Designing a minibinder against a DUF4304 protein

The target is a DUF4304 domain-containing protein from Weeksellaceae.

Target sequence: MNASEFFLFKLNQYLSEKGFKFLKSKKIFTKEIAGAEFIIQIKFDGRGGLTVLDWVRLIIKTNKEIIASKMYKNEITENGRLRFPTMYSQKALDYANKMNLKKLSEMNFEEKYPASRIISAFENFIHFLENDAIEFFTEKHFR

Starting binder: DVDKKVKEIVDKVKKIKKKTKTYEEKKKFDDALFEILNKLSERLEKVIKSGKTDEATKKEIEFLNKLIMALMDLID

Predicted complex (target, then binder):
Amino acid sequence: MNASEFFLFKLNQYLSEKGFKFLKSKKIFTKEIAGAEFIIQIKFDGRGGLTVLDWVRLIIKTNKEIIASKMYKNEITENGRLRFPTMYSQKALDYANKMNLKKLSEMNFEEKYPASRIISAFENFIHFLENDAIEFFTEKHFR
Amino acid sequence: DVDKKVKEIVDKVKKIKKKTKTYEEKKKFDDALFEILNKLSERLEKVIKSGKTDEATKKEIEFLNKLIMALMDLID
């Protein structure tokens, strides 16, 4: 299991309790409420596996038509913190940033993705869901 | 007509995507497509909020919907 699979496994546990289904082939989480489909799509940065959430897309569909969507790029927000922090250890991040993919691929899983970084990235993403995602879905669907 | 117009745009974007070879080129393509998708989404919301129900507006909503969905499939 690589880091993205572990992250998605944890995320599916969380989102399934909220009524979302994970559609693995489309890499989306979807929930239907009162004739509307609420969709969360996650894209990981593809450099040497799964380092950073690159962006998140929120979509509301009614009758199979998009009525609202928003993409959240991984960028530094107004509070000075990265929207989606990396799961990479600092050493792995340094190799990735310098495009030293050979040394990055030589790192074992735990050296590359320490558990503390994975847990922190997941907790940060849950905070994003509970604030930004809920606000978007509430504002665009319910007014 | 909407379907033909959408296909024409998507085919041109697919041709550009196929020319990207390096990670950096693919990243730049995704970033540019991301910006286009945000602008299309903003336009869609504006058109929906206008409340207009005439045929030209319905065609624009259909066009934006189909184009957004097709372009979203091209982001890696």
């Amino acid at each position: 299991m690589n880091a993205s699979e572990f992250f998605l496994f944890k995320l599916n546990q969380y989102l399934s309790e909220k009524g979302f289904k994970f559609l693995k082939s489309k890499k989306i989480f979807t929930k239907e409420i009162a004739g509307a489909e609420f969709i969360i799509q996650i894209k990981f940065d593809g450099r040497g596996g799964l380092t950073v959430l690159d962006w998140v897309r929120l979509i509301i569909k009614t009758n199979k038509e998009i009525i609202a969507s928003k993409m959240y790029k991984n960028e530094i927000t107004e509070n000075g913190r990265l929207r989606f922090p990396t799961m990479y250890s600092q050493k792995a991040l340094d190799y990735a940033n310098k495009m030293n993919l050979k040394k990055l691929s030589e790192m074992n899983f735990e050296e590359k993705y320490p558990a503390s970084r994975i847990i922190s990235a997941f907790e940060n993403f849950i905070h994003f869901l509970e604030n930004d995602a809920i606000e978007f879905f509430t504002e665009k669907h319910f007014r | 007509d909407v379907d033909k117009k959408v296909k024409e745009i998507v085919d041109k974007v697919k041709k550009i995507k196929k020319k990207t070879k390096t990670y950096e080129e693919k990243k730049k393509f995704d970033d540019a497509l991301f910006e286009i998708l945000n602008k299309l989404s903003e336009r869609l919301e504006k058109v929906i909020k206008s409340g207009k129900t005439d045929e030209a507006t319905k065609k624009e909503i259909e066009f934006l919907n189909k184009l957004i969905m097709a372009l979203m499939d091209l982001i890696d």

Every structure and binding outcome here is predicted, and none comes from a measurement.

1. I48M+N65D comes out behind its parent, the starting binder, in the prediction. A branched hydrophobic residue on binder helix 2 becomes a flexible methionine, and a neutral amide on helix 3 becomes an acid. Neither design is placed reliably on the target, so contacts cannot explain the difference.

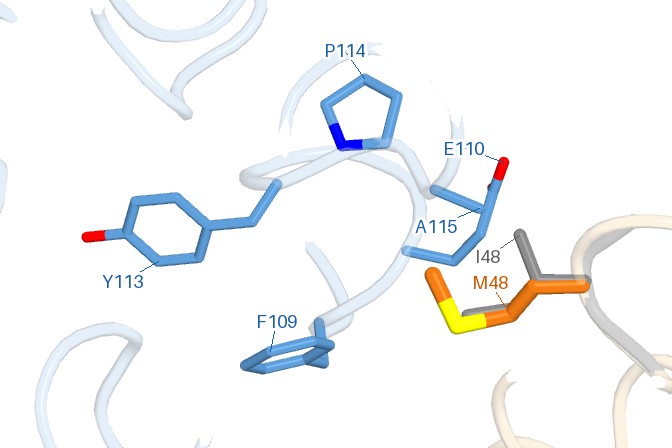
I48M near target F109, E110, Y113, P114 and A115, with the parent laid onto the mutant's pose; old side chains are gray, new ones orange and target residues blue. Dashes in these pictures mark polar contacts in a single prediction; the text counts only contacts that most of the models share.

2. E45K+I75T is predicted to weaken binding relative to the same parent. The first edit reverses a charge on helix 2, and the second puts a smaller, more polar residue at the end of helix 3. The binding mode remains uncertain, and both edits are dropped.

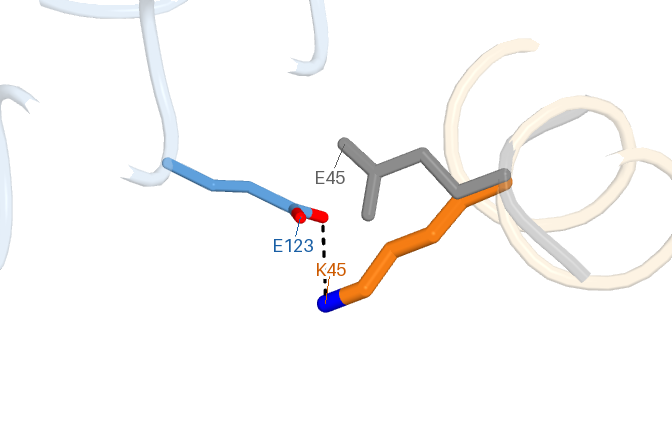
E45K near target E123, with the parent laid onto the mutant's pose.

3. N38M+E45D is predicted to diminish binding. Both edits sit on helix 2, where position 38 loses its hydrogen-bonding amide and position 45 keeps its charge on a shorter side chain. Neither can be tied to a dependable contact.

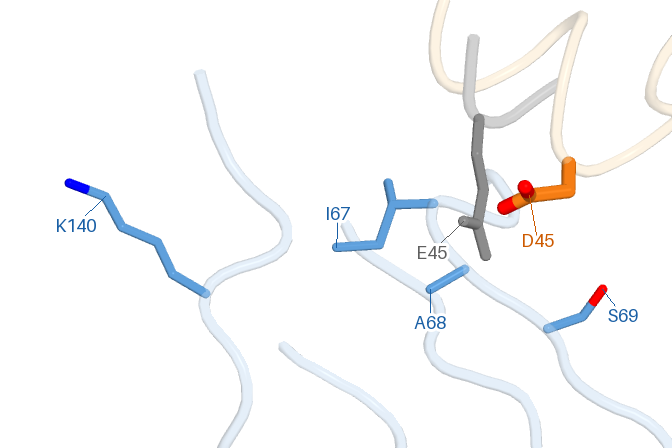
E45D beside target I67, A68, S69 and K140.

4. With E45N+I68K, the prediction puts the mutant behind the parent. Removing an acid from helix 2 and replacing a hydrophobic residue on helix 3 with lysine shifts the binder toward positive charge. Without a settled complex, it is unclear whether that matters.

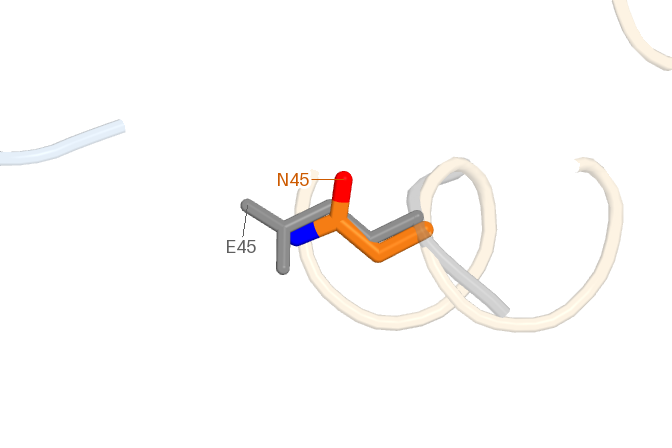
E45N, with the parent laid onto the mutant's pose and no target residue close enough to draw.

5. L44R+N65H weakens predicted binding. A leucine on helix 2 gives way to a long, charged arginine, and an asparagine on helix 3 to a bulkier imidazole ring. Their partners on the target are undefined both before and after.

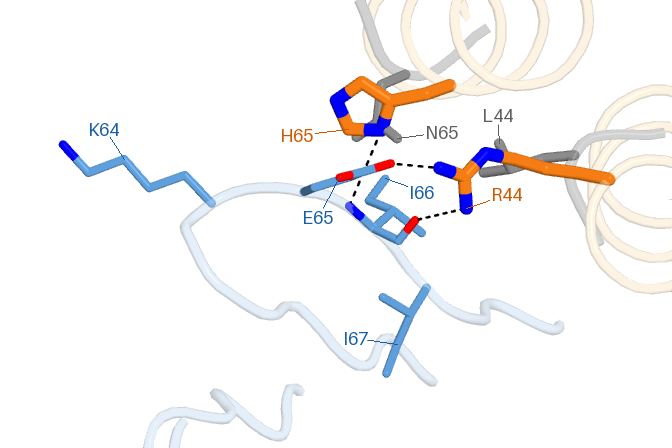
L44R+N65H beside target K64, E65, I66 and I67.

6. D31E+F34Q comes out behind in the prediction. On neighbouring turns of helix 2, an acid grows by one methylene and an aromatic ring becomes a polar amide. No trustworthy docking emerges, and the starting binder stays the parent.

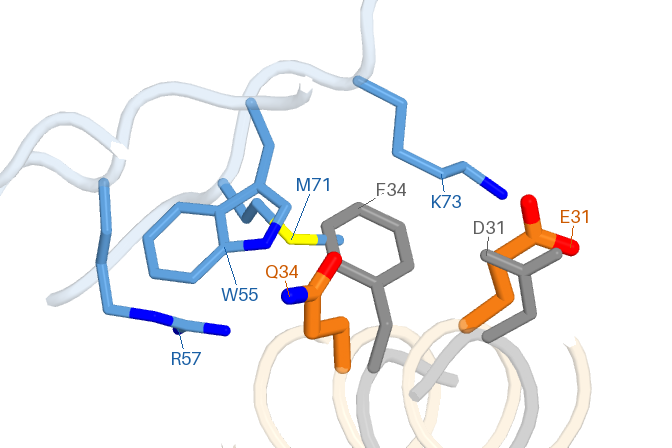
D31E+F34Q beside target W55, R57, M71 and K73.

7. D31N+I68N diminishes predicted binding. It neutralizes an acid on helix 2 and removes hydrophobic bulk from helix 3. Asparagine is a relatively poor helix former, but the models are too uncertain to separate a cost to the fold from a cost to the interface.

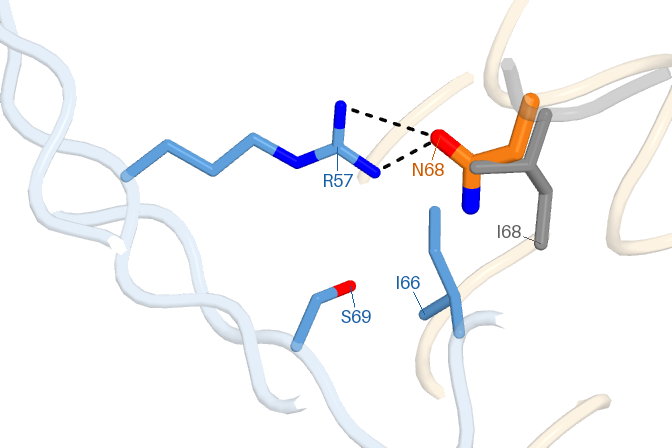
I68N beside target R57, I66 and S69.

8. I48V+I75F is predicted to weaken binding. Both positions stay hydrophobic, with 48 on helix 2 shrinking and 75 on helix 3 gaining an aromatic ring. Redistributing the bulk this way still leaves the binder without a clear site.

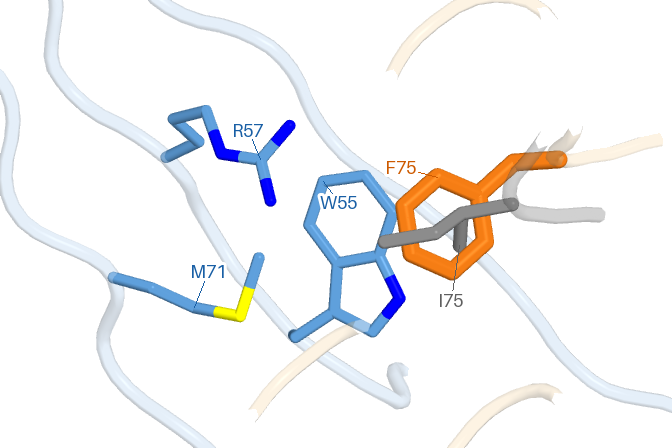
I75F beside target W55, R57 and M71.

9. For L44M+M69R, the prediction is weaker binding than the parent's. The helix 2 edit is conservative, while the helix 3 edit trades a nonpolar side chain for a positive one. There are no firm contacts to show which is responsible.

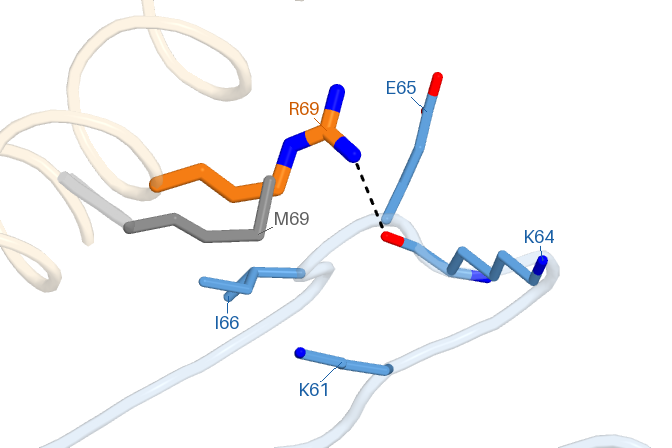
M69R beside target K61, K64, E65 and I66.

10. L37K+S41H falls behind in the prediction. The middle of helix 2 gains a charge in place of leucine and, one turn along, a ring in place of a small serine. The placement is again too doubtful to interpret.

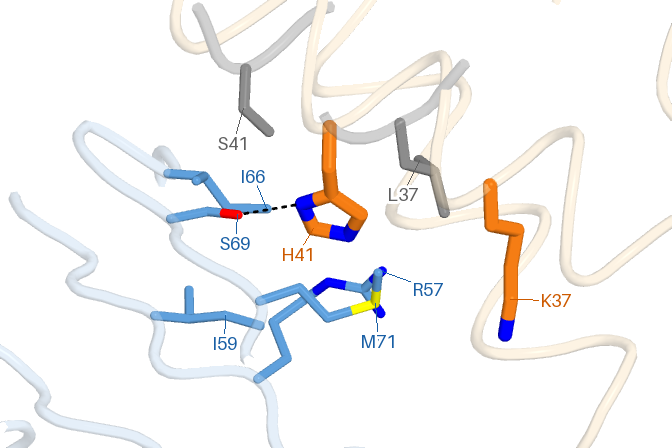
L37K+S41H beside target R57, I59, I66, S69 and M71.

11. E45D+I48V is predicted to diminish binding. Each edit trims one carbon from a helix 2 side chain while preserving its character. Both also appear in earlier mutants that come out behind, but neither is tested alone or in a well-defined complex. The parent is unchanged.

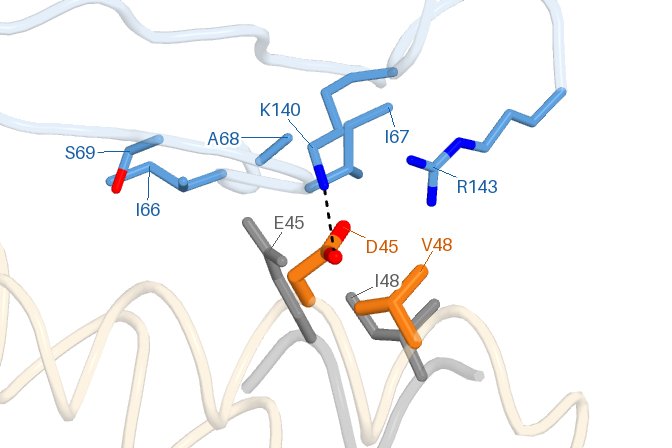
E45D+I48V beside target I66, I67, A68, S69, K140 and R143.

12. D30Q+F34I is predicted to boost binding greatly and becomes the parent. Unlike the starting binder, this mutant settles into a definite position. On helix 2, Q30 hydrogen-bonds to target D54, and I34 rests against target W55 and M71, all on the target's strands. A plausible reading is that aspartate at 30 would repel target D54, whereas neutral glutamine can donate a hydrogen bond to it. Isoleucine may also fit the nonpolar surface better than a broad phenylalanine ring. The edits arrive together, so neither can take the credit alone.

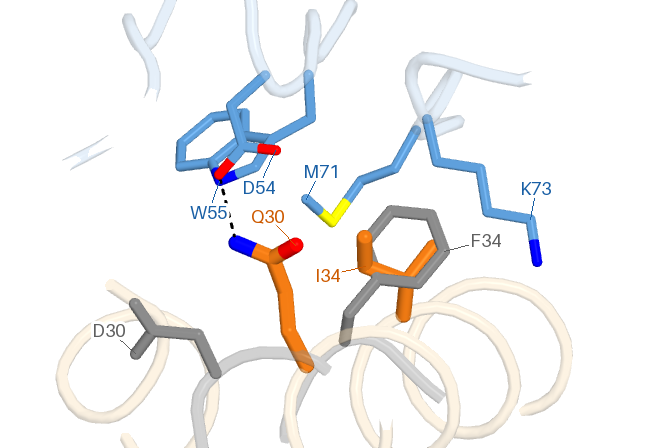
D30Q+F34I beside target D54, W55, M71 and K73.

13. S41I+I61S comes out far behind the new parent in the prediction. In the parent, S41 on helix 2 sits against target S69 and hydrogen-bonds to it, while I61 on helix 3 only grazes target E65. The mutant docks differently, with I41 against target F6, K10 and I119, and S61 just brushing target S116. Losing the hydroxyl and adding bulk at 41 may spoil the original fit, although the loss of hydrophobic bulk at 61 could contribute. Neither edit is kept.

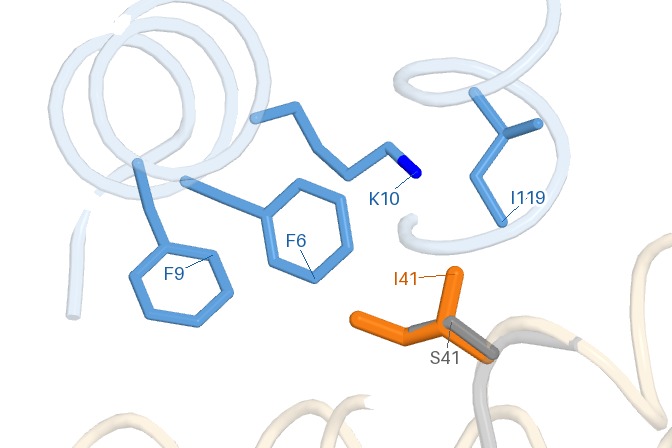
S41I near target F6, F9, K10 and I119, with the parent laid onto the mutant's pose.

14. I34V+E45G is predicted to weaken binding sharply. The parent's I34 contacts target W55 and M71, while its E45 lies against target A68 and K140 and forms a salt bridge with that lysine. The mutant has no dependable placement. Valine offers less nonpolar surface, and glycine removes the charge and tends to loosen helices, so helix 2 may lose its grip at well-separated points. The parent stays.

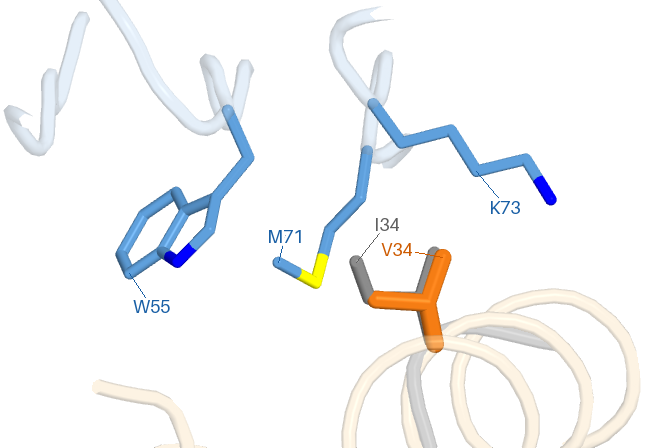
I34V beside target W55, M71 and K73, with the mutant laid onto the parent's pose.

15. M72V+I75V is predicted to strengthen binding, and both edits join D30Q+F34I in the parent. Near the end of helix 3, M72 reaches target W55, R57 and M71, whereas V72 meets only R57. V75 keeps the contacts that I75 makes with target W55 and M71. Next door, binder D76 gives up a backbone hydrogen bond to target W55 but gains packing and a salt bridge with target K43. The smaller side chains may let the binder's tail settle closer to that lysine, though their separate contributions are unknown.

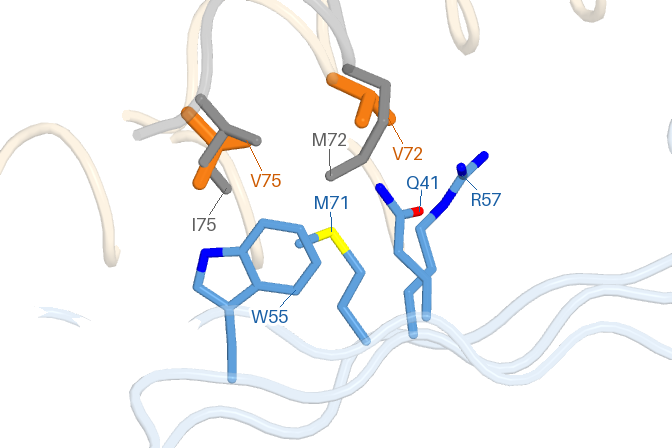
M72V+I75V beside target Q41, W55, R57 and M71.

16. Q30H+V72D greatly diminishes predicted binding and is not carried forward. The hydrogen bond from Q30 to target D54 disappears, and H30 only skims target D54 and W55. D72 stays against target R57, as V72 does, and adds a salt bridge to it. Elsewhere, binder K27 loses its salt bridges to target D45 and D54, binder S41 gains packing with target S69, and binder K49 is no longer near the like charge of target R143. The losses at the acidic patch probably outweigh the gains, though aspartate at 72 may carry its own cost in desolvation or helix stability. A new salt bridge does not guarantee a better prediction.

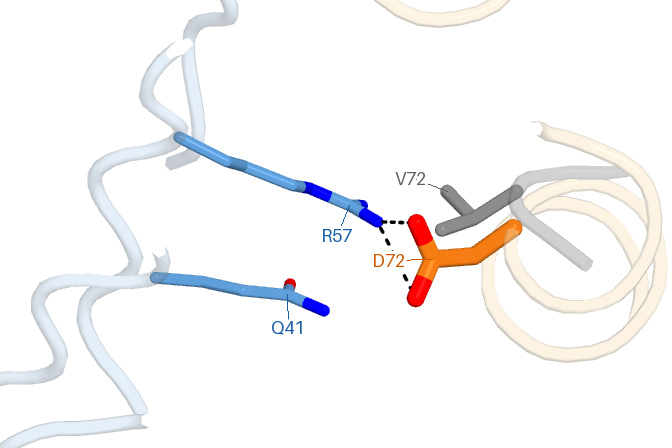
V72D beside target Q41 and R57.

17. N38T+E45Y lands far behind the parent in the prediction. On the parent's helix 2, N38 hydrogen-bonds to the backbone of target M71, and E45 touches target A68 and pairs with target K140. The mutant can no longer be placed with confidence. Threonine may be too short to reach that backbone, and tyrosine cannot supply the negative charge, so either edit could account for the drop.

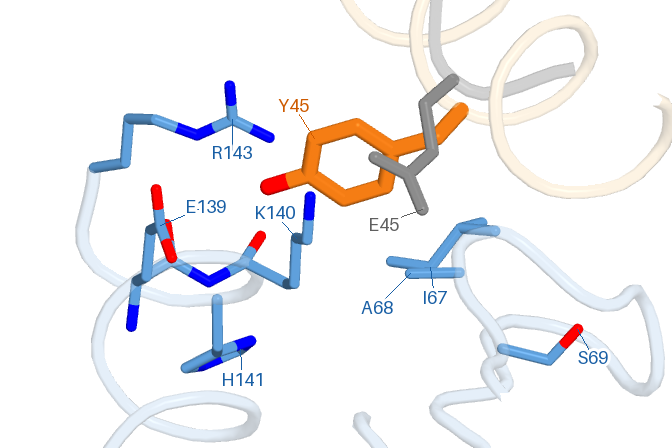
E45Y near target A68, K140 and neighbouring residues, with the mutant laid onto the parent's pose.

18. With K27I+S41K, predicted binding is much weaker. In the parent, K27 on helix 2 forms salt bridges with target D45 and D54, and S41 hydrogen-bonds to target S69. The mutant's binding mode is unresolved. Isoleucine cannot complement the acids, and lysine may be too large for the space serine occupies. That fits the results with histidine and isoleucine at 41, although each comes with a second edit. The parent is retained.

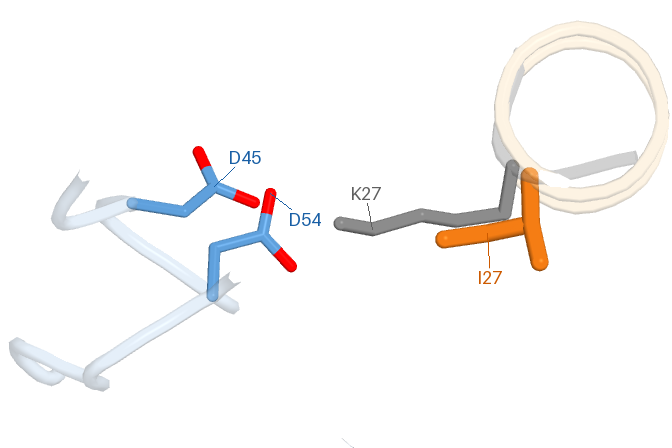
K27I beside target D45 and D54, with the mutant laid onto the parent's pose.

19. L44E+D76S is predicted to diminish binding severely. The parent's L44 on helix 2 nestles against target I66 and I67. Its terminal D76 forms a salt bridge with target K43 and a hydrogen bond with target W55, despite lying near the like charge of target D54. The mutant finds no convincing position. Glutamate would put a charge against a hydrophobic patch, and serine gives up the pairing with target K43, so both edits are plausible causes.

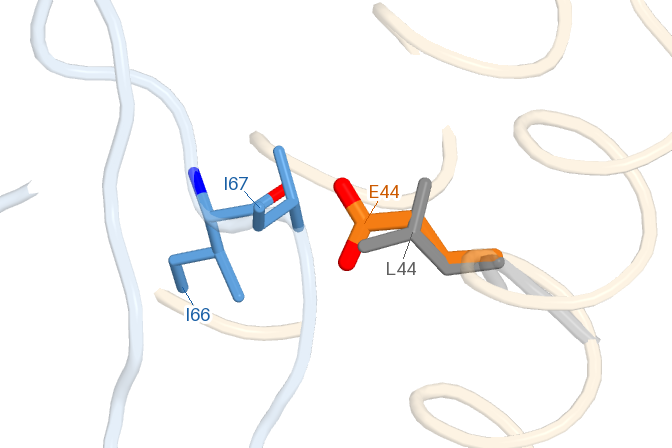
L44E beside target I66 and I67, with the mutant laid onto the parent's pose.

The best design overall is mutant 15, which carries D30Q+F34I+M72V+I75V. It comes out far ahead of the starting binder in the prediction, with a confidently modelled interface.

Final binder: DVDKKVKEIVDKVKKIKKKTKTYEEKKKFQDALIEILNKLSERLEKVIKSGKTDEATKKEIEFLNKLIMALVDLVD

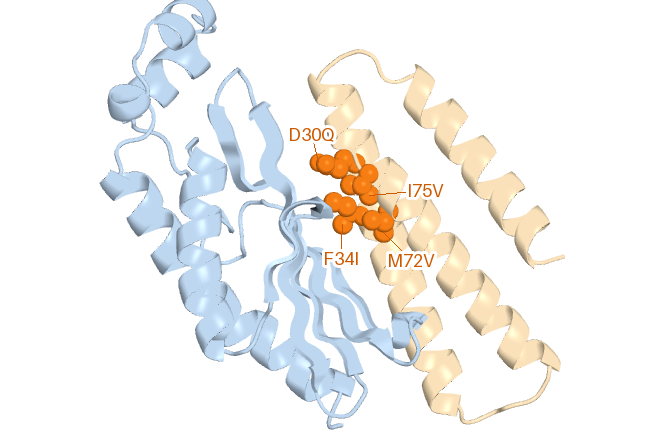
The whole final complex, with the target pale blue, the binder pale orange and the side chains that differ from the start as orange spheres.

The predictions favor a binder whose helix 2 follows the changing chemistry of the target's strands. At the acidic end, they favor a positive residue at binder position 27 for target D45 and D54, and a neutral hydrogen-bond donor such as glutamine at 30 for D54. Binder D31 pairs with target K73 nearby. In the middle, the favored pattern is aliphatic side chains at 34 and 37 against target M71, an amide at 38 for that residue's backbone, and a small hydroxyl at 41 for target S69. Further along, hydrophobic residues at 44 and 48 cover the patch formed by target I66 and I67, and glutamate at 45 reaches target K140.

On helix 3, binder N65 hydrogen-bonds to the backbone of target I66, and binder M69 leans on the same residue. Valines at 72 and 75 are favored as a pair, facing target R57, W55 and M71, along with an acid at the binder's terminal position 76 for target K43.

Because every mutant carries two edits, these preferences are inferences, and some rest mainly on the final model's contacts. Within that limit, the predictions argue against aspartate or histidine at binder position 30, bulk at 41, charge at 44, moving away from isoleucine at 34 or asparagine at 38, and stripping the charges from 27, 45 or 76.